Target, a 4Fe-4S ferredoxin-type domain-containing protein: MNLKFKGEDLKQIKIQVFPEKCTGCLRCQLICSFIYEGAFNPLKAKIVVNWVDGEISFKDDCTNCGSCVEYCGYGALKLVEAENV

Starting antibody Fv, with heavy chain (HC) and light chain (LC) each numbered sequentially: VH: QVQLVQSGGEVKKPGASVKVSCKASGYTFDTLFSSWVRQAPGQGLEWMGWIHEFYGLKKYAQKVQGRVSMTIDTHTSTANMELRSLRSDDTAVYYCAKIFRKPPGSSGSRWMMVWGQGTTVTVSS VL: DVVMTQSPLSLPVTLGQPASISCRSSQSLLSSNGLRTLSWFQQRPGQSPRRLIYKTSNRVSGVPDRFSGSGSGTDFTLKISRVEAEDVGVYYCMQSDGLSLTFGGGTKVEIK

This is the structural model for those sequences.
Amino acid sequence: MNLKFKGEDLKQIKIQVFPEKCTGCLRCQLICSFIYEGAFNPLKAKIVVNWVDGEISFKDDCTNCGSCVEYCGYGALKLVEAENV
Amino acid sequence: QVQLVQSGGEVKKPGASVKVSCKASGYTFDTLFSSWVRQAPGQGLEWMGWIHEFYGLKKYAQKVQGRVSMTIDTHTSTANMELRSLRSDDTAVYYCAKIFRKPPGSSGSRWMMVWGQGTTVTVSS
Amino acid sequence: DVVMTQSPLSLPVTLGQPASISCRSSQSLLSSNGLRTLSWFQQRPGQSPRRLIYKTSNRVSGVPDRFSGSGSGTDFTLKISRVEAEDVGVYYCMQSDGLSLTFGGGTKVEIK
């Protein structure tokens, strides 16, 4: 979430990934696809679980909204604040 | 030890269908994904598709889209792949590969890939 | 679609000598369309494939340290520092983007 008001910069919200905790349940992809595509289709989500290795990546149009973090019940995703310059 | 045992080889005529099964045994952790890969005689590996073990979500390779069906029988932990409207160029060894989640604290990746022994499908007139 | 191109197609090697196998992807594995991962597989004659290397350079448990993987972007390499008789077989690179898998065409390693 990246908002600007009255000329002030807000801290950037980033999603930190802990792939070792991922279970492959795909709840993150389900919610992301619902929010941005209007359907529960993990193949169209902006977050991608690479099922071969359990790696987690984000397409460049990810908004860092954090919905995937909320729906991950295993701690594989965490919201963090990036330091502004 | 995790082992994948596939159904036996088959000889089919063009236009028929084949169903290949793949059952996991000897494991103590969840199977997450099943994938199918085939290999024509003297040729390389060709991915056919995957299925998510819990949601049944599927992605098929474009070359077999419309002719392939992948399913999971959750009661027996058995993955099935059916290929319809067989052609002679479907002659191949068909492998299943499954992705498992290893227990917490395991060394290396917690995600383990295991391959079945292969199933020979021969399509001849 | 991502195309994986391997070279050489055939690699005769003297026992004890190094071998090097190249894999090139048609699209960067660091592209903004998601993180793609690169694996290497070995298929010995008459056997099922087995994975040797995951995520470009990580050896699967039990894989001898004479196998190493490297590369980035579009160009990837599998090296065998000293070829042994048991290393005969066909080697495949494979990329995965979480949606599809794509194998290279294979490189046959044989003892000359």
């Amino acid at each position: 979430m990246n908002l600007k008001f009255k000329g002030e910069d807000l801290k950037q919200i980033k999603i930190q990934v802990f792939p070792e905790k991922c279970t492959g349940c795909l709840r993150c992809q389900l919610i992301c696809s619902f929010i941005y595509e209007g359907a529960f289709n993990p193949l169209k989500a902006k977050i991608v679980v690479n099922w071969v290795d359990g790696e987690i990546s984000f397409k460049d149009d990810c908004t860092n909204c954090g919905s995937c973090v909320e729906y991950c019940g295993y701690g594989a995703l965490k919201l963090v604040e990036a330091e502004n310059v | 030890q995790v082992q994948l045992v596939q159904s036996g080889g088959e000889v089919k005529k063009p236009g028929a269908s084949v169903k290949v099964s793949c059952k996991a045994s000897g494991y103590t952790f969840d199977t997450l994904f099943s994938s199918w890969v085939r290999q024509a005689p003297g040729q390389g590996l060709e991915w056919m598709g995957w299925i998510h073990e819990f949601y049944g979500l599927k992605k098929y390779a474009q070359k077999v889209q419309g002719r392939v069906s992948m399913t999971i029988d959750t009661h027996t932990s058995t993955a099935n792949m059916e290929l319809r409207s067989l052609r002679s160029d479907d002659t191949a060894v068909y492998y299943c590969a499954k992705i498992f989640r290893k227990p917490p604290g395991s060394s290396g990746s917690r995600w383990m890939m295991v391959w079945g022994q292969g199933t020979t499908v021969t399509v001849s007139s | 679609d991502v195309v994986m191109t391997q070279s050489p197609l055939s690699l005769p090697v003297t026992l004890g000598q190094p071998a090097s196998i190249s894999c090139r992807s048609s699209q960067s594995l660091l592209s903004s369309n998601g993180l793609r991962t690169l694996s290497w597989f070995q298929q010995r004659p008459g056997q099922s494939p087995r994975r040797l290397i995951y995520k470009t350079s990580n050896r699967v448990s039990g894989v001898p340290d004479r196998f190493s993987g490297s590369g980035s972007g579009t160009d990837f390499t599998l090296k065998i520092s000293r070829v042994e008789a048991e290393d005969v077989g066909v080697y495949y690179c494979m990329q995965s983007d979480g949606l599809s898998l794509t194998f290279g065409g294979g490189t046959k390693v044989e003892i000359k």

All complexes here are computed models, and the binding outcomes drawn from them are predictions, not measurements.

Predicted binding after LC G98L is on par with that of the starting design, which serves as the baseline. In CDR-L3, Gly98 only grazes the target stretch from Val48 to Trp51. Leucine adds nonpolar packing against target Leu43 and Val48, but LC Met94 loses its contact with target Val52. The gain and loss may offset each other, and glycine is kept.

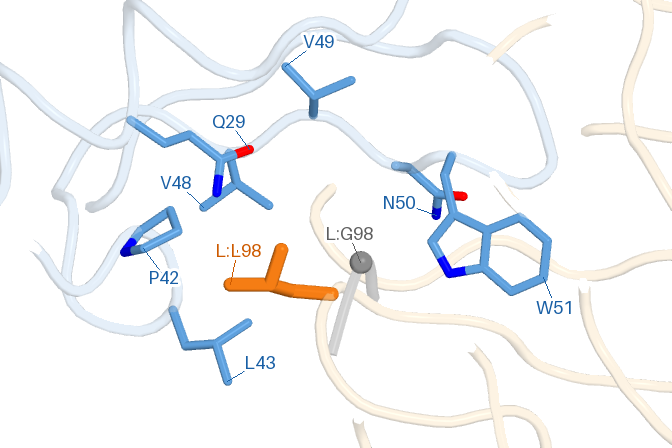
LC G98L, with the old residue in gray, the new side chain in orange and target residues, including Leu43, Val48 and Trp51, in blue. Throughout, dashed lines are the polar contacts of just the one model drawn; the text goes by what most predictions agree on, which may be fewer bonds.

The HC I99D + LC L101S mutations compromise predicted affinity for the target. HC Ile99 in CDR-H3 and LC Leu101 in CDR-L3 both lie against target Trp51 in the baseline. The candidate yields no reliable pose, so its contacts cannot be read. Placing polar groups around a large aromatic ring is a plausible cause, though neither mutation can be blamed alone. Both are dropped.

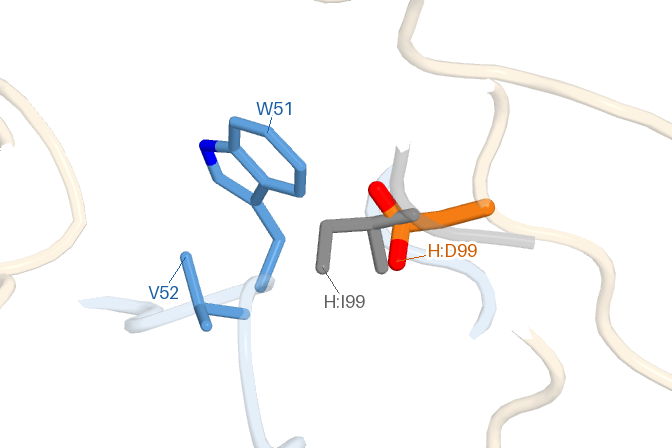
HC I99D beside target Trp51 and Val52.

Modeling HC I99L + LC L101K suggests poorer binding to the target. The same neighbors of target Trp51 are changed, and again the complex cannot be placed with confidence. Leucine stays hydrophobic but branches differently, while lysine brings a charge into a nonpolar site. Chemistry makes lysine the likelier culprit, but the pair does not separate them. The baseline stands.

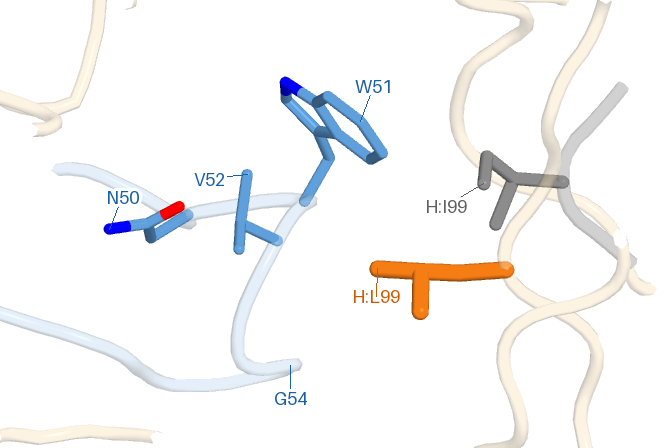
HC I99L with target Asn50, Trp51, Val52 and Gly54.

If LC S32G is introduced, the predicted verdict for binding is essentially no change. Ser32 in CDR-L1 hydrogen-bonds to target Asp60, whereas glycine makes no lasting contact. The bond seems to contribute little, as is common when water can satisfy the same polar groups. Serine stays.

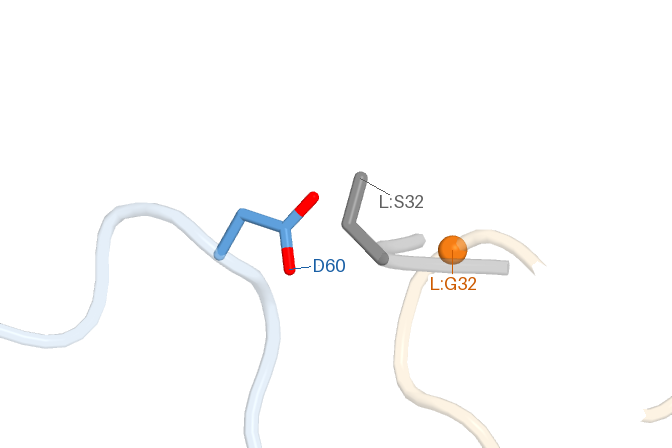
LC S32G near target Asp60.

Quick pass on LC S32T: it seems binding-neutral in the model. Threonine retains a hydroxyl, yet it neither keeps the bond to target Asp60 nor finds another consistent partner. This supports the view that the bond is dispensable. The mutation is not carried forward.

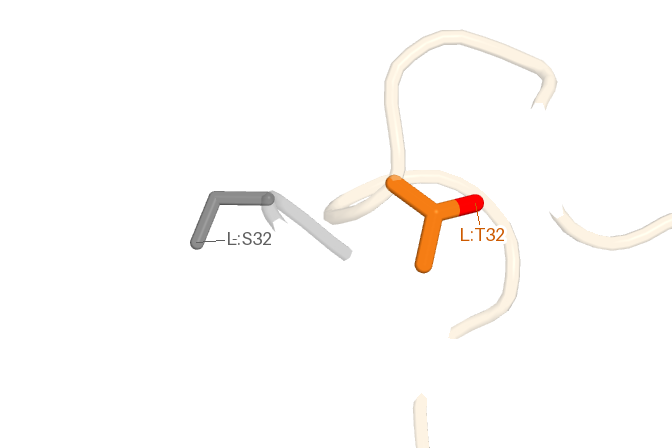
LC S32T, with the old binder superimposed on the new pose and no target residue near enough to draw.

LC G34K is worth a look, because it hardly moves predicted binding. Gly34 in CDR-L1 just brushes target Ser57, and lysine forms no stable contact. A long, charged side chain appears to be tolerated here without being used, so the baseline keeps glycine.

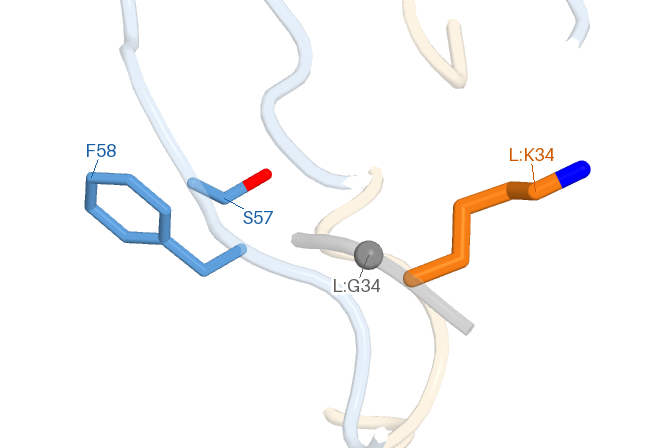
LC G34K near target Ser57 and Phe58.

Computed binding after HC S35K + LC T37G is worse than that of the baseline. Ser35 in CDR-H1 sits against target Trp51, while Thr37 in CDR-L1 hydrogen-bonds to target Asn50 and touches Glu55. No dependable pose emerges for the candidate. Lysine may crowd the tryptophan, and glycine has no hydroxyl to offer, but their effects cannot be separated. Neither is kept.

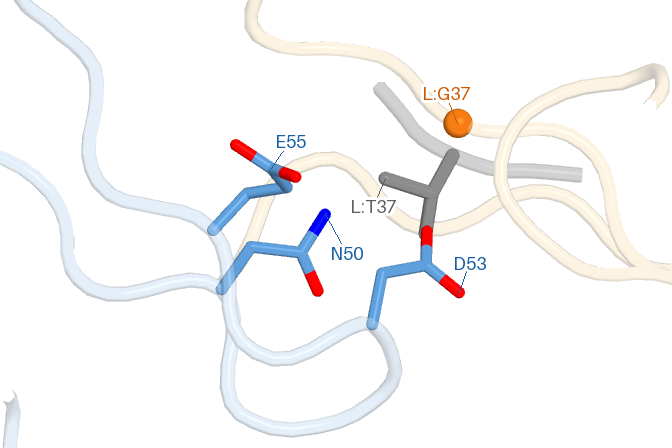
LC T37G with target Asn50, Asp53 and Glu55.

The LC K55H mutation spares predicted affinity for the target. Lys55 in CDR-L2 rests against target Asp53 and Glu55 and forms a salt bridge with the latter. Histidine, shorter and mostly uncharged, keeps only the packing against Glu55, and HC Trp50 loses touch with target Leu43. The salt bridge does not appear essential, but nothing is gained and lysine remains.

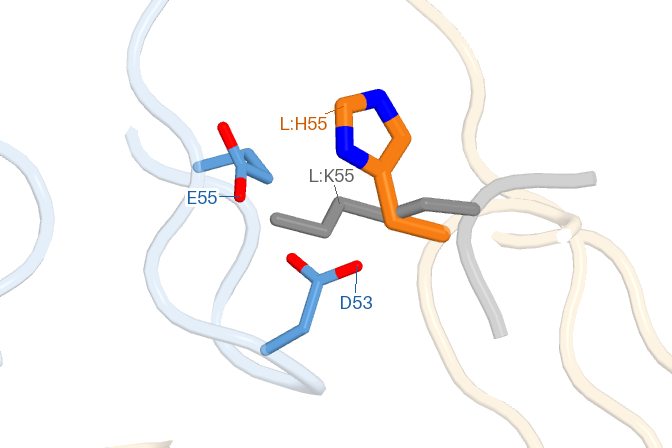
LC K55H with target Asp53 and Glu55.

Modeling HC L32T + HC F33Y + LC S39N + LC G98P suggests roughly unchanged binding. In CDR-H1, position 32 shifts from target Thr23 to Gly24, and Tyr33 keeps the phenylalanine's contact with target Trp51 but not with Leu26. In CDR-L1, position 39 trades a faint contact with target Asp53 for one with Val52, while LC Pro98 settles against target Val48.

Elsewhere, LC Thr37 loses its hydrogen bond to target Asn50 and its packing against Glu55, and LC Met94 leaves target Val52. The contacts seem to be rearranged without net benefit, and the set is not adopted.

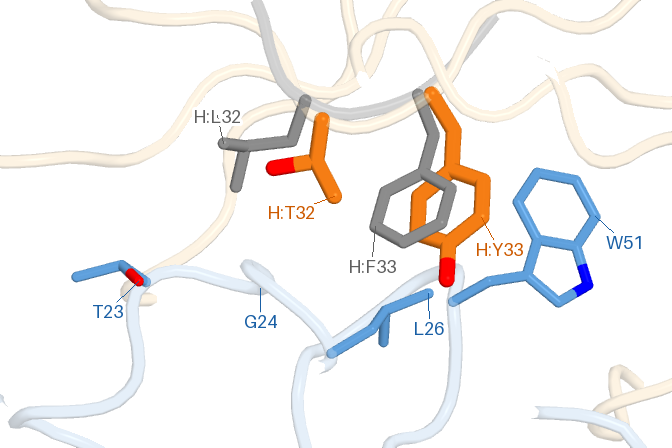
HC L32T + HC F33Y with target Thr23, Gly24, Leu26 and Trp51.

If LC S32K + LC G98V are introduced, binding is expected to stay about the same. LC Lys32 only skims target Asp60, forming no salt bridge despite the opposite charges. LC Val98 gains a backbone hydrogen bond to target Trp51, but LC Met94 again loses target Val52, as in each candidate that enlarges LC position 98. The baseline is retained.

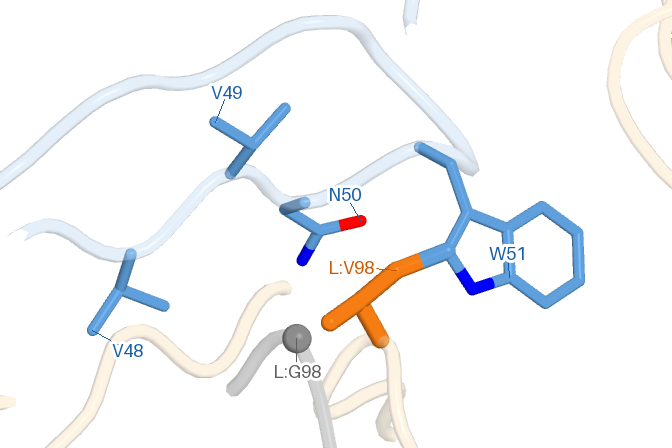
LC G98V alongside target Val48, Val49, Asn50 and Trp51.

Quick pass on HC S35G + HC Y55A + HC R101S + LC L99V: the set seems neutral for predicted binding. HC Gly35 no longer reaches target Trp51. In CDR-H2, Ala55 gives up the tyrosine's hydrogen bond to the target Cys25 backbone and its packing against Cys25 and Leu30. Ser101 in CDR-H3 and Val99 in CDR-L3 keep only glancing contacts with target Thr23 and Leu43, respectively. The contacts do not explain why so much trimming is tolerated. None of it is carried forward.

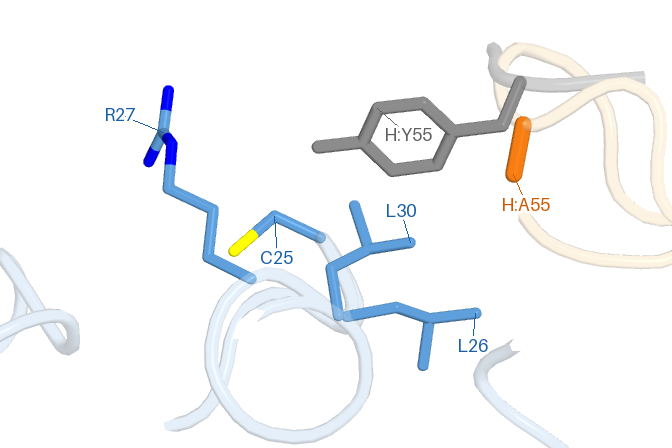
HC Y55A with target Cys25, Leu26, Arg27 and Leu30.

LC L99Y is worth a look, because it improves predicted binding to the target. Leucine at this CDR-L3 position leans on target Leu43. Tyrosine keeps that contact, extends to target Val48 and hydrogen-bonds to target Lys59, although HC Ser35 slips away from target Trp51. A broad ring with a polar tip plausibly suits this hydrophobic patch bordered by a lysine. The candidate becomes the baseline.

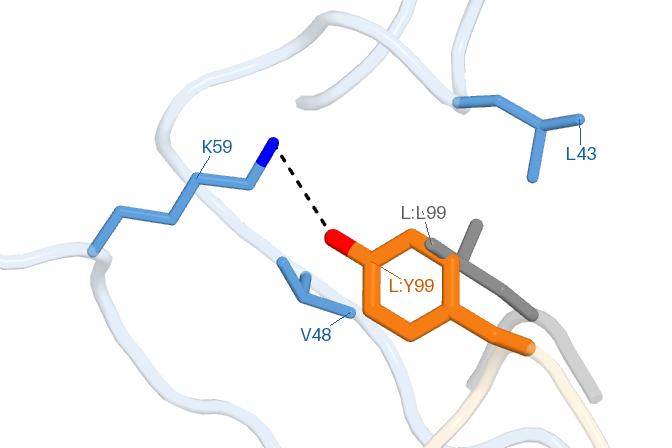
LC L99Y with target Leu43, Val48 and Lys59.

Predicted binding after HC Y55D + LC L35I is far better than that of the baseline. HC Asp55 merely brushes target Leu30, losing the tyrosine's bond to the Cys25 backbone and its packing against Cys25, Leu26 and Leu30. In CDR-L1, Leu35 contacts target Val48 and Ser57 and makes a backbone hydrogen bond to Asn50, whereas isoleucine lies against Val48 and Lys59.

Elsewhere, HC Ser35 regains target Trp51, HC His52 picks up target Cys25 and HC Phe54 picks up target Gly24. HC Trp111 leaves target Thr23, and LC Thr37 stops packing against target Asp53 and Glu55. The binder may be seating itself differently, but the contacts do not clearly account for so large a gain, and neither mutation is isolated. Both enter the baseline.

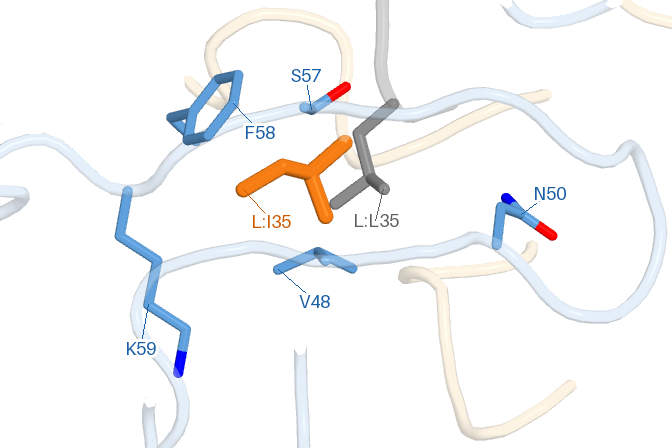
LC L35I with target Val48, Asn50, Ser57 and Lys59.

The HC F54S mutation spares computed affinity for the target. Phe54 in CDR-H2 covers target Gly24 and Cys25, while serine finds no regular partner. LC Lys55 gains packing against target Asp53. Either that compensates or the ring contributes little, and phenylalanine stays.

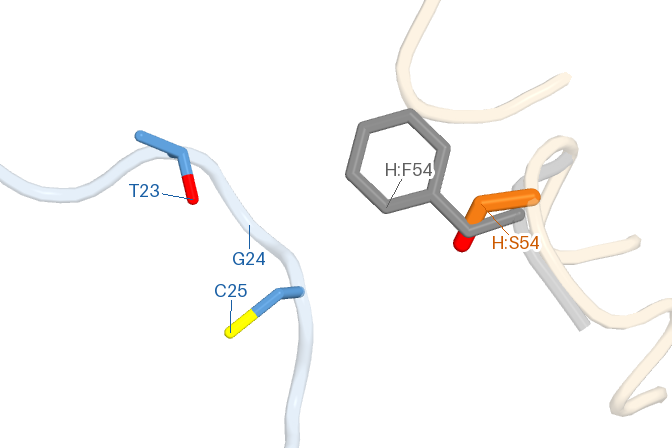
HC F54S near target Thr23, Gly24 and Cys25.

Modeling LC D97Y + LC Y99V suggests much poorer binding. LC Asp97 only grazes target Val48, and tyrosine there makes no lasting contact. In the current baseline, LC Tyr99 lies against target Pro42, Leu43 and Val48, bonds to the Pro42 backbone and uses its own backbone to bond to Trp51. Valine scarcely reaches Leu43 and Trp51.

HC Phe33 and His52 also lose target Leu26, and HC Phe54 loses target Gly24, while new contacts appear with target Pro19, Thr23 and Glu55. Removing LC Tyr99 is the likelier cause, though this pair cannot establish it. Both mutations are dropped.

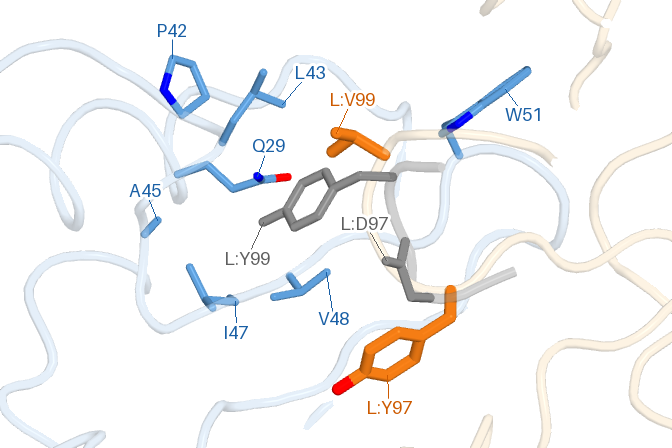
LC D97Y + LC Y99V with target Pro42, Leu43, Val48 and Trp51.

If LC Y99G is introduced, the predicted verdict for binding is severe impairment. Glycine holds none of the tyrosine's contacts. HC Phe54 also leaves target Gly24 and Cys25, and LC Asn33 loses its bond to the target Phe58 backbone. New contacts from LC Ser32 to target Asp60 and from LC Ile35 to target Ser57 do not make up for this. The single mutation points to Tyr99 as an anchor of this baseline, and it is kept.

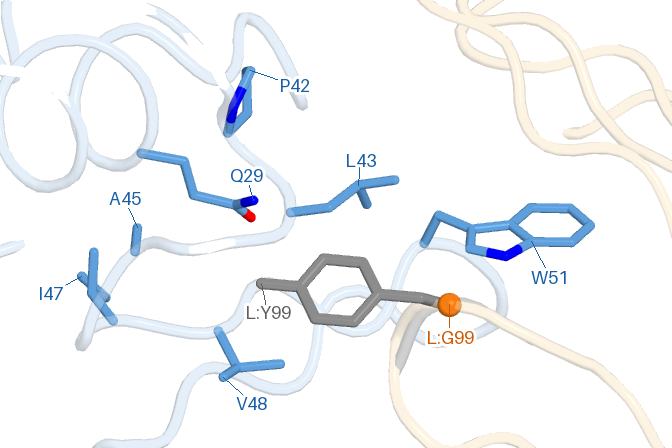
LC Y99G with target Pro42, Leu43, Val48 and Trp51.

Quick pass on HC L32I + HC F33Y + HC D55Y + LC T37S: the set seems to help predicted binding. HC position 32 moves from target Thr23 to Gly24, and HC Tyr33 holds target Trp51 but releases Leu26. The restored HC Tyr55 bonds to the target Cys25 backbone and covers Leu26 and Leu30, where aspartate hardly made contact. LC Ser37 preserves threonine's hydrogen bonds to target Asn50 and Asp53.

HC Trp111 adds target Val52, LC Ile35 a backbone bond to target Ser57, and LC Lys55 target Asp53. HC His52 and Phe54 lose target Cys25, and Phe54 also loses target Gly24. The returning tyrosine may suit the two target leucines better than a charge does, but the earlier large gain came with its removal, so credit belongs to the set. All four mutations are carried forward.

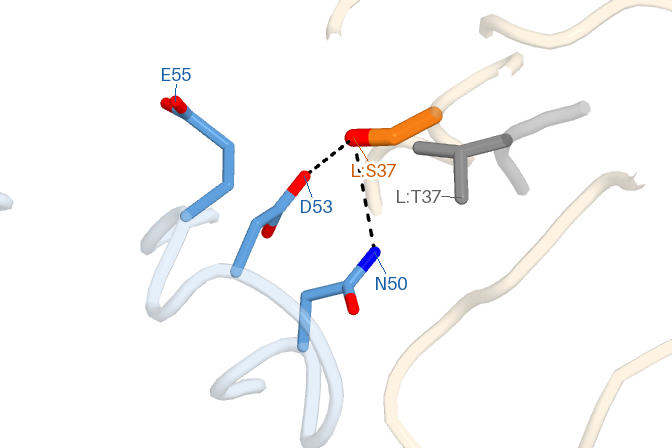
LC T37S with target Asn50, Asp53 and Glu55.

HC L57I is worth a look, because it leaves modeled binding about where it is. Leu57 in CDR-H2 touches target Pro42 and Leu43, while isoleucine reaches only Pro42. The loss may matter little because HC Trp50 and LC Tyr99 also cover target Leu43. Leucine remains.

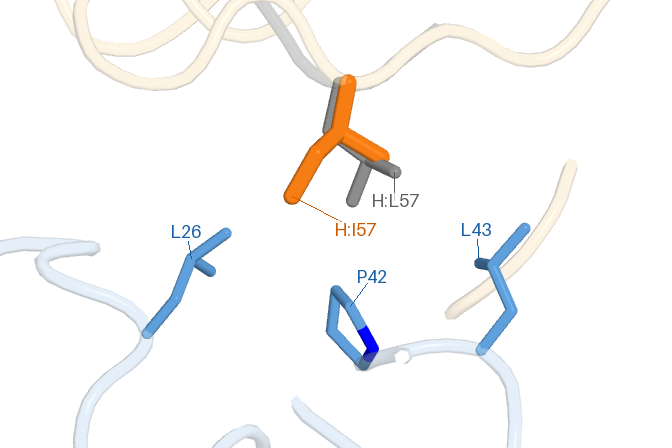
HC L57I with target Leu26, Pro42 and Leu43.

The best design overall carries HC L32I + HC F33Y + LC L35I + LC T37S + LC L99Y, with HC position 55 back at its original tyrosine. It is predicted to bind far better than the starting design, and its interface is modeled with confidence.

Final design: VH: QVQLVQSGGEVKKPGASVKVSCKASGYTFDTIYSSWVRQAPGQGLEWMGWIHEFYGLKKYAQKVQGRVSMTIDTHTSTANMELRSLRSDDTAVYYCAKIFRKPPGSSGSRWMMVWGQGTTVTVSS VL: DVVMTQSPLSLPVTLGQPASISCRSSQSLLSSNGIRSLSWFQQRPGQSPRRLIYKTSNRVSGVPDRFSGSGSGTDFTLKISRVEAEDVGVYYCMQSDGYSLTFGGGTKVEIK

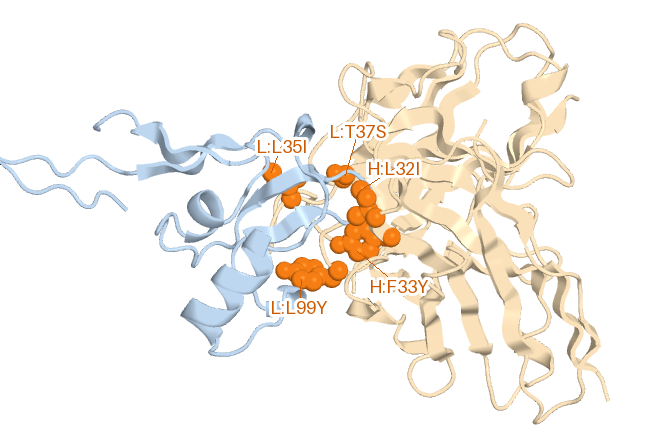
The whole final complex, with the target in pale blue, the binder in pale orange and side chains that differ from the start as orange spheres.

The predictions favor a binder that encloses target Trp51 in aromatic and aliphatic side chains: HC Tyr33, Trp47, Trp50, Ile99 and Trp111 and LC Leu101, with a small residue at HC position 35. They also favor tyrosine at LC position 99, where the ring spans target Leu43 and Val48 and the hydroxyl can reach a polar partner. This is the only gain traced to a single mutation.

Around that core, the preferred models have isoleucine at LC position 35 and a small hydroxyl side chain at LC position 37 for target Asn50 and Asp53. HC His52, Tyr55, Arg101, Arg110 and Trp111 hydrogen-bond to the target backbone between Glu20 and Cys25. Support for these choices comes from combined mutations or contacts alone, and HC Tyr55 and Arg101 are replaceable in some combinations.

The predictions argue against shrinking LC Tyr99 and, on the evidence of paired mutations, against bringing charge into the pocket around target Trp51. The mutations tried at LC positions 32, 34, 55 and 98 and HC positions 54 and 57 leave expected binding about the same, so these sites appear to offer latitude but little gain.